# Design review: a minibinder against THAP domain containing 4

Target, THAP domain containing 4 from Callorhinchus milii (possibly a single domain of it): MASEPAQTCVHIHPAIEPLWWMLGTWISESPGEGSFPSIRPFTYLEKVQITYVGQPMLNFSFNAFDPDTKKPMHRESGFIRIKPGTNKVAFISAQNTGVVEIEEGEVKDRELTLASQSVNRMSFAKEPHVQQITRTFRLTAEGKLEQTVFMATDQQPLTQHLHITYTRSP

Starting minibinder, 79 residues: MDLVDMLLPGFSEEQKAKMRKVYALMSEEDKKKFEYYAKNPKLYGGIQNAAIVFQFGALQKAREEGNKEIESLLKKILQ

Predicted starting complex, target first:
Amino acid sequence: MASEPAQTCVHIHPAIEPLWWMLGTWISESPGEGSFPSIRPFTYLEKVQITYVGQPMLNFSFNAFDPDTKKPMHRESGFIRIKPGTNKVAFISAQNTGVVEIEEGEVKDRELTLASQSVNRMSFAKEPHVQQITRTFRLTAEGKLEQTVFMATDQQPLTQHLHITYTRSP
Amino acid sequence: MDLVDMLLPGFSEEQKAKMRKVYALMSEEDKKKFEYYAKNPKLYGGIQNAAIVFQFGALQKAREEGNKEIESLLKKILQ
Repeated sequence: MASEPAQTCVHIHPAIEPLWWMLGTWISESPGEGSFPSIRPFTYLEKVQITYVGQPMLNFSFNAFDPDTKKPMHRESGFIRIKPGTNKVAFISAQNTGVVEIEEGEVKDRELTLASQSVNRMSFAKEPHVQQITRTFRLTAEGKLEQTVFMATDQQPLTQHLHITYTRSP
Repeated sequence: MDLVDMLLPGFSEEQKAKMRKVYALMSEEDKKKFEYYAKNPKLYGGIQNAAIVFQFGALQKAREEGNKEIESLLKKILQ
């Protein structure tokens, strides 16, 4: 009897190991909190999808919506790349505000800390213009994903802007 | 279909055999986690994601606990 061809083997790029905890479908556990000195405090709900793409990176999408009306708010998508054999991470993002930016930092112990390296925008982006972004992702002991975002504009120094906790969702 | 077949579709029979050894060596708590991942893949973004999250999570736990046998088996599956 002729031998059967070997079964296909799933290959998981070993470089993504430090980021394993981010993979999944996530929904806000309770409304996230947004604030900034020039705007009224607000809340938001958010769905997050983070998936493996067969390379040393993850694909992400963040889709925020109003807790009451369910109208779309902030949207952001891109890639979270890791330099193979290191804990060095790049967060590459395009926002529906017309901002395109790259953050870099390090992952350690289920915490990813990032700071902007470049922030660009479409020519008709509204003022004030975002100048700096930092963010932290963390997986809590309870298995919740936490995100905190700090922002600076041409009119305000780096200030906490967003905080939200997610739980896994189908 | 057994839990290994459910969680690791598309993996080779050699990889699945190693995972069955891992499963047999696991605590009852970890076996319940295995079952949870296998039955709830959408929580992790699909079955491929679920398999990845489970395997790297188990690898990290094996390293923390000094369980060299589980660590070695998982490394061989993940190569």

The site on the target centred on a hydrophobic patch formed by Ile12, Ile16, Trp20, Leu23 and Tyr52. Around it lay exposed strand backbone at Gly24, Thr25, Ile50 and Tyr52, and the charged Glu17, Arg110 and Arg168. The binder approached mainly through helix 4 and the loop before it.

All structures and outcomes here were model predictions, and experiments might show otherwise. Each step mutated the best design so far, called the reference, and was compared with it.

## Helix 4 and the preceding loop

Step 1 was Leu43Ala + Phe56Tyr. Leu43, in the loop, had hydrogen bonded backbone to backbone with target Thr25 and rested against Arg168, Ser169 and Pro170. Phe56, on helix 4, had covered target Ile12, Ile16, Glu17 and Trp20. The variant was predicted to be a better binder than the reference, and replaced it.

Ala43 kept only the backbone bond, and Tyr56 lay against target Glu17 and Trp20. Binder Lys42 gained a backbone hydrogen bond to target Thr25, while binder Tyr44 lost its bond to Gly24 and binder Leu78 left Ile12. The loop may have settled more favorably, but neither mutation could be credited alone.

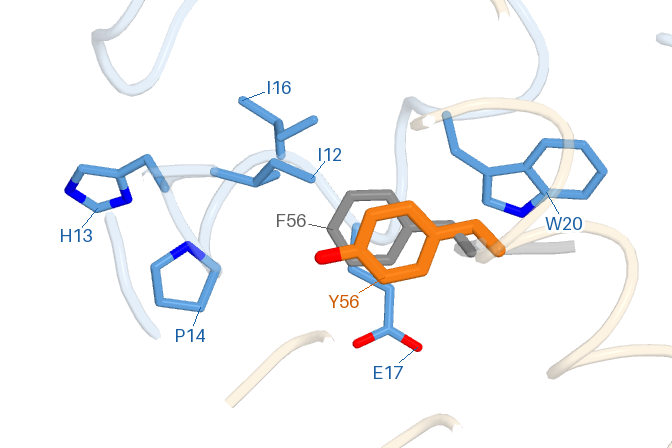
Phe56Tyr, with the old side chain in gray, the new in orange, and target residues including Ile12, Ile16, Glu17 and Trp20 in blue. The close-ups each come from a single predicted structure, whose polar contacts are dashed; some don't hold up in repeat predictions, and the text doesn't count them.

Step 2 was Asn49Thr, on helix 4. Asn49 had touched target Leu23 and hydrogen bonded to the backbone of Ile50 and Tyr52. Given this mutation, the binder was expected to bind far worse. It could not be placed reliably on the target. Threonine is polar, but it probably could not replace an amide able to both donate and accept hydrogen bonds.

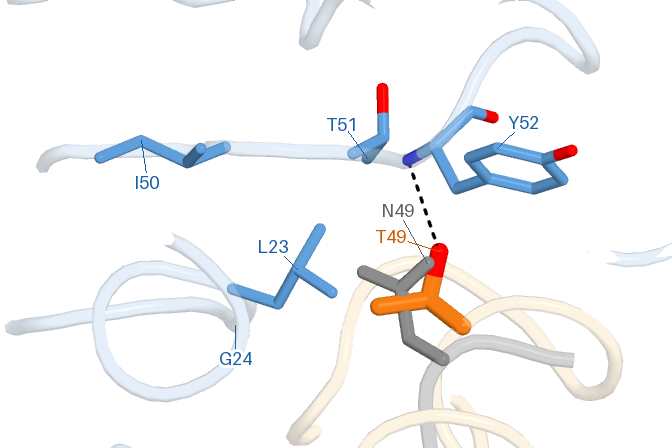
Asn49Thr beside target Leu23, Ile50, Thr51 and Tyr52.

Step 3, Gln48His, changed the adjacent helix residue, which had leaned on target Tyr52. Predicted binding was about level with the reference, which stayed in place. His48 only grazed target Val10, suggesting that the glutamine's contact with Tyr52 contributed little.

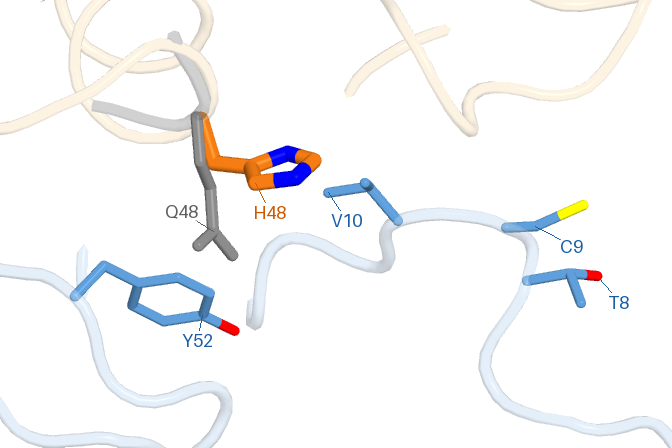
Gln48His with target Thr8, Cys9, Val10 and Tyr52.

## The hydrophobic patch

Step 4 was Ala43Ser + Ile52Val. Ala43 had held the backbone bond to target Thr25, and Ile52, on helix 4, had sat among target Ile12, Leu23 and Tyr52. As modelled, the variant probably bound less strongly, and it was dropped.

Ser43 bonded to the backbone of target Ser169 instead, and Val52 no longer reached target Tyr52, although binder Tyr56 picked up Ile16. Either the redirected loop or the missing methyl group could have been responsible.

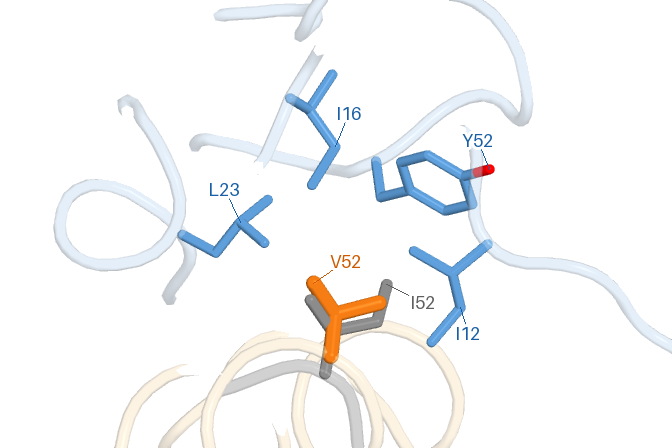
Ile52Val among target Ile12, Ile16, Leu23 and Tyr52.

Step 5 was Phe11Ala + Val53Leu. Phe11, in an earlier loop, had covered target Val10 and Ile12, while Val53, on helix 4, had fitted against target Trp20 and Leu23. The variant was computed to be a worse binder than the reference and was set aside.

Ala11 merely brushed target Cys9, and Leu53 extended its contacts to Arg168. Binder Tyr56 gained target Ile12 and binder Gln60 bonded to Arg110, but binder Lys42 and Ala43 both lost their bonds to Thr25. Lost aromatic packing and displacement of the loop by leucine were both plausible causes.

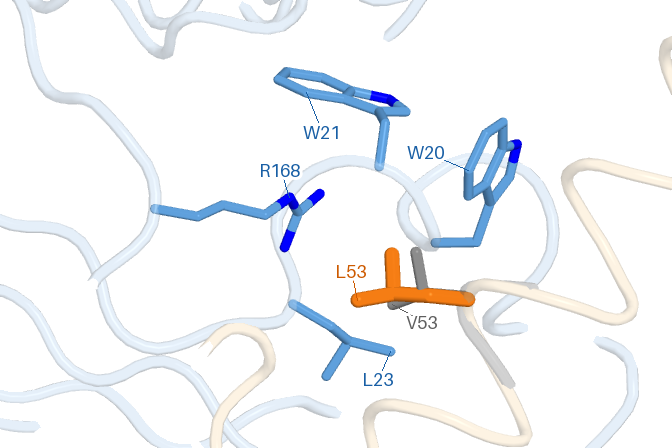
Val53Leu with target Trp20, Trp21, Leu23 and Arg168.

## Along the target's strands

Step 6 was Lys42Trp, at a loop residue with a backbone hydrogen bond to target Thr25. With tryptophan there, the binder was expected to bind worse, so lysine stayed. The bond persisted and the ring found no new partner, leaving the decline unexplained by the contacts.

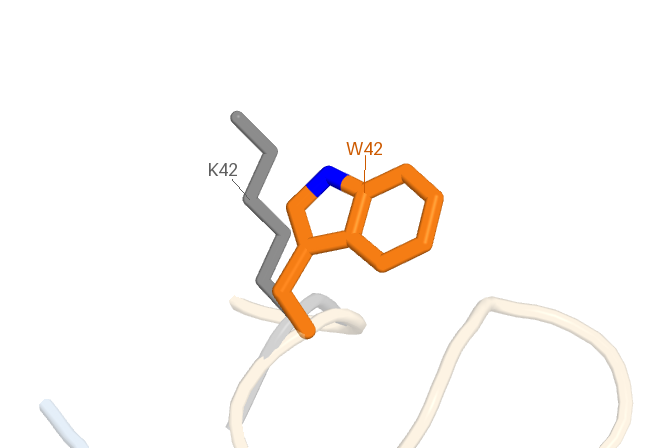
Lys42Trp, with no target residue near enough to be drawn.

Step 7, Tyr44Phe, removed the hydroxyl from a loop residue that had lain against target Arg168. Predicted binding went up, and the variant became the reference. Phe44 kept the same contact. The ring apparently sufficed, and the hydroxyl may have carried a desolvation cost, though the contacts did not show why.

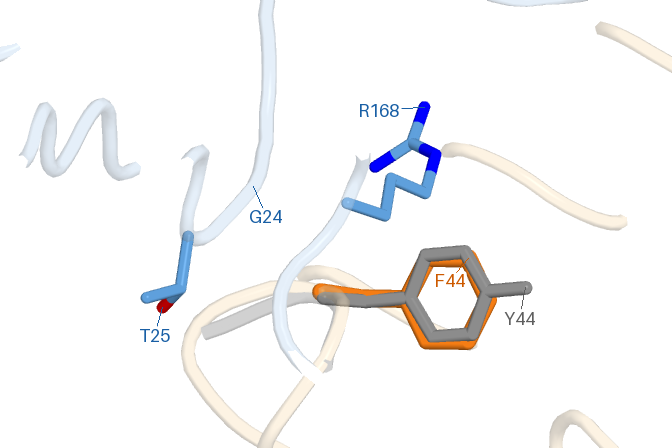
Tyr44Phe beside target Gly24, Thr25 and Arg168.

Step 8 was Asn49Tyr. In this reference, Asn49 had touched target Leu23 and Thr51 while bonding to the backbone of Ile50 and Tyr52. The variant was predicted to bind far less strongly and was discarded. No dependable binding arrangement emerged, probably because a bulky ring could not reproduce the amide's close hydrogen bonds.

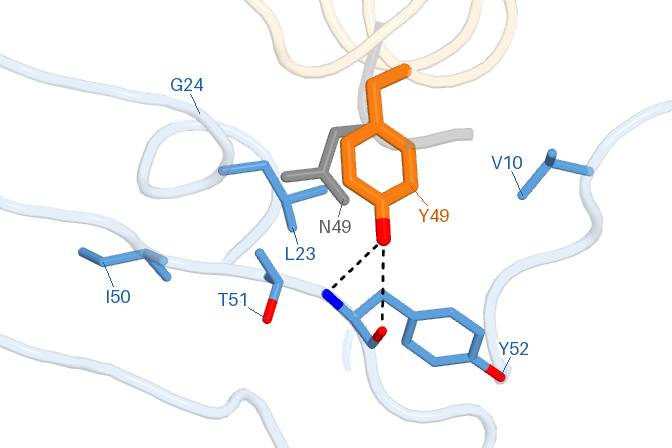
Asn49Tyr with target residues including Leu23, Ile50, Thr51 and Tyr52.

Step 9 was Ala43His, at the residue whose backbone had paired with target Thr25. It gave a worse predicted binder than the reference and was not kept. His43 lay against target Ser169 and Pro170 and bonded to the Ser169 backbone, while the Thr25 bonds from binder positions 42 and 43 disappeared. As with serine, a competing polar contact seemed to draw the loop off the strand.

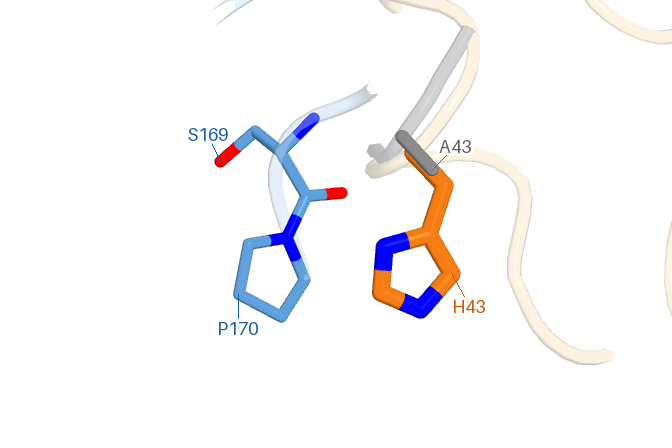
Ala43His beside target Ser169 and Pro170.

Step 10 was Asn49Ile + Gln60Tyr. Asn49 had bonded to target Ile50 and Tyr52, whereas Gln60, farther along helix 4, had only skimmed target Trp20 and Arg110. Given both mutations, the binder was expected to bind far worse, and neither was retained. Its placement was uncertain. Losing the Asn49 amide would fit the earlier results, but the effect of Tyr60 could not be separated.

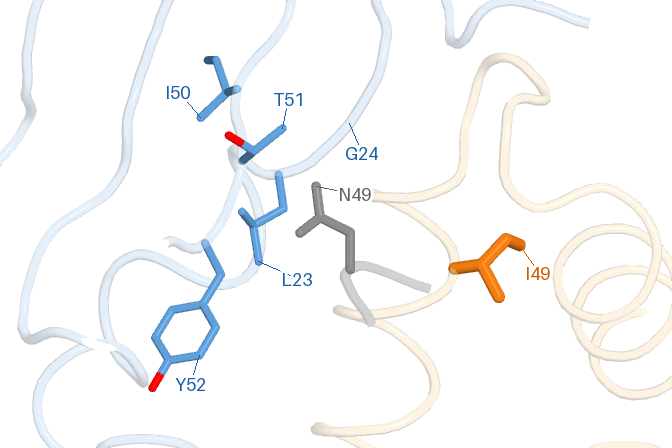
Asn49Ile, laid onto the earlier design's pose, with target Leu23, Ile50, Thr51 and Tyr52.

## The surface around target Trp20

Step 11, Tyr56Asn, replaced the ring that had rested on target Glu17 and Trp20. Predicted binding fell far below the reference, which stood. No trustworthy complex was obtained. A small polar side chain presumably could not supply the broad surface that phenylalanine and tyrosine had offered the target's tryptophan.

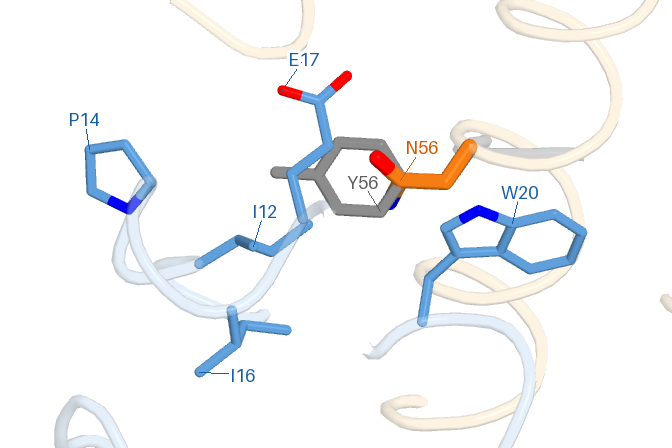
Tyr56Asn with target Ile12, Pro14, Ile16, Glu17 and Trp20.

Step 12 was Gly45Asn + Tyr56Leu. Gly45, in the loop, had made glancing contact with target Gly24, Thr25 and Thr51, and Tyr56 had covered Glu17 and Trp20. The variant was modelled as binding far less strongly and was dropped. Its position on the target was unresolved. Leucine may have been a poor substitute for a flat ring, or the loop may have needed glycine's small size and flexibility.

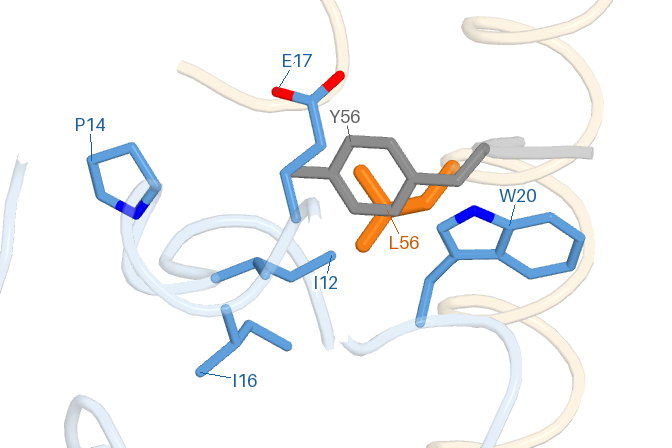
Tyr56Leu with target Ile12, Pro14, Ile16, Glu17 and Trp20.

Step 13 was Gln48Val + Val53Trp. Gln48 had contacted target Tyr52, and Val53 had contacted target Trp20 and Leu23. The variant was predicted to be a far worse binder, so the reference held.

Val48 scarcely reached target Tyr52. Trp53 met target Trp20, Trp21 and Arg168 but left Leu23, and binder Ala43 also touched Arg168. Binder Asn49 lost both its Leu23 contact and its bond to Ile50. The large indole may have levered the helix out of position, although Val48 could have contributed.

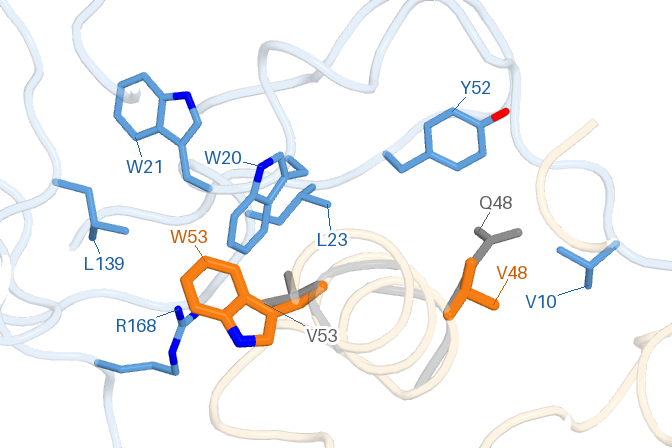
Gln48Val + Val53Trp with target residues including Trp20, Trp21, Leu23, Tyr52 and Arg168.

Step 14 was Gly57Ala + Gln60Glu, both on helix 4. Each old residue had lightly touched target Trp20, and Gln60 had also grazed Arg110. With this pair, the binder was expected to bind better, and it became the reference.

Ala57 sat against target Trp20, and Glu60 formed a salt bridge with target Arg110. The methyl group plausibly filled a gap and steadied the helix, while the carboxylate complemented a positive charge. Their separate contributions were not tested.

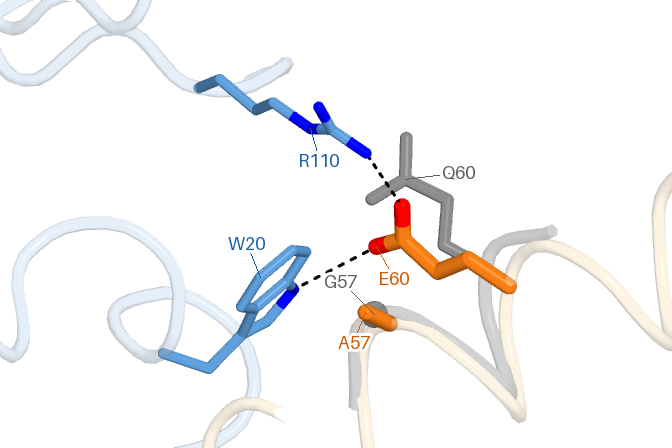
Gly57Ala + Gln60Glu with target Trp20 and Arg110.

Step 15 was Ala43Lys + Val53Leu. Ala43 had paired with target Thr25, and Val53 had nestled against target Trp20 and Leu23. Predicted binding was sharply down, and the reference was unchanged.

Lys43 touched target Pro170 and gave up the Thr25 bond, while Leu53 again added Arg168. Binder Phe44 lost a backbone bond to target Gly24 that was present in this reference. Both variants containing Leu53 had thus lost loop hydrogen bonds, hinting at crowding, but neither isolated that mutation.

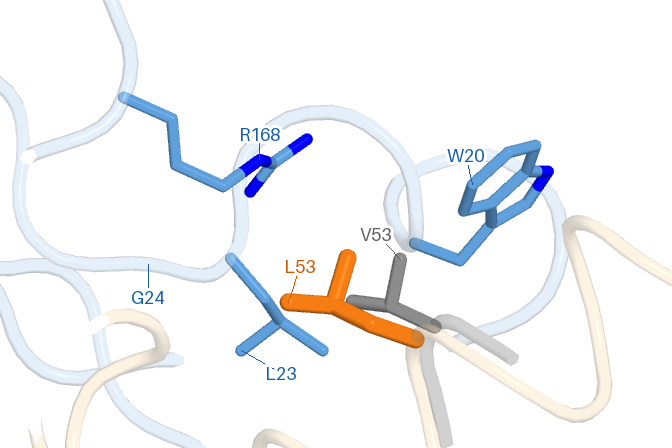
Val53Leu with target Trp20, Leu23, Gly24 and Arg168.

## The whole interface

The best design came from step 14 and carried Leu43Ala + Tyr44Phe + Phe56Tyr + Gly57Ala + Gln60Glu. It was predicted to bind far better than the starting design, with a confidently modelled interface.

Its sequence: MDLVDMLLPGFSEEQKAKMRKVYALMSEEDKKKFEYYAKNPKAFGGIQNAAIVFQYAALEKAREEGNKEIESLLKKILQ

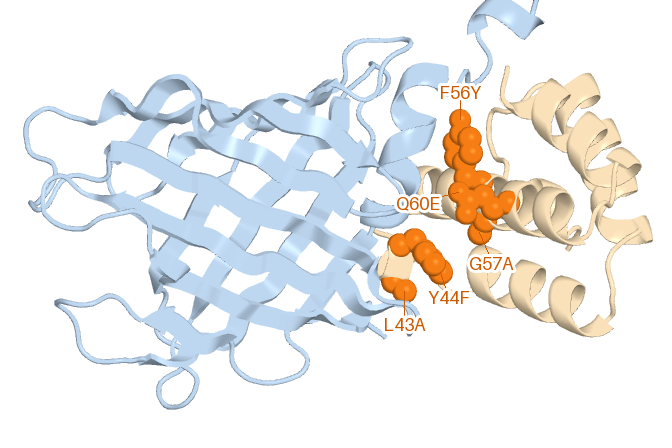
The final complex, with the target in pale blue, the binder in pale orange, and side chains that differ from the start as orange spheres.

The predictions favored a helix that covered the hydrophobic patch and carried Asn49 to hydrogen bond with the backbone of target Ile50 and Tyr52. They also favored an aromatic ring at binder position 56, against target Trp20. Every variant lacking either feature fared far worse. Binder Phe11, Ile52 and Val53 supplied further packing, and shrinking the first two or enlarging the third was disfavored, though only in paired mutations. At the rim, the preferred combination was a small Ala57 against target Trp20 and an acidic Glu60 facing Arg110, alongside the original salt bridge from binder Arg63 to target Glu17.

In the binder's loop, the predictions favored backbone pairing with target Gly24 and Thr25, with alanine at position 43 and phenylalanine at 44 against target Arg168. The choices to avoid there were tryptophan at 42 and polar or charged side chains at 43, which consistently came with loss of the Thr25 pairing.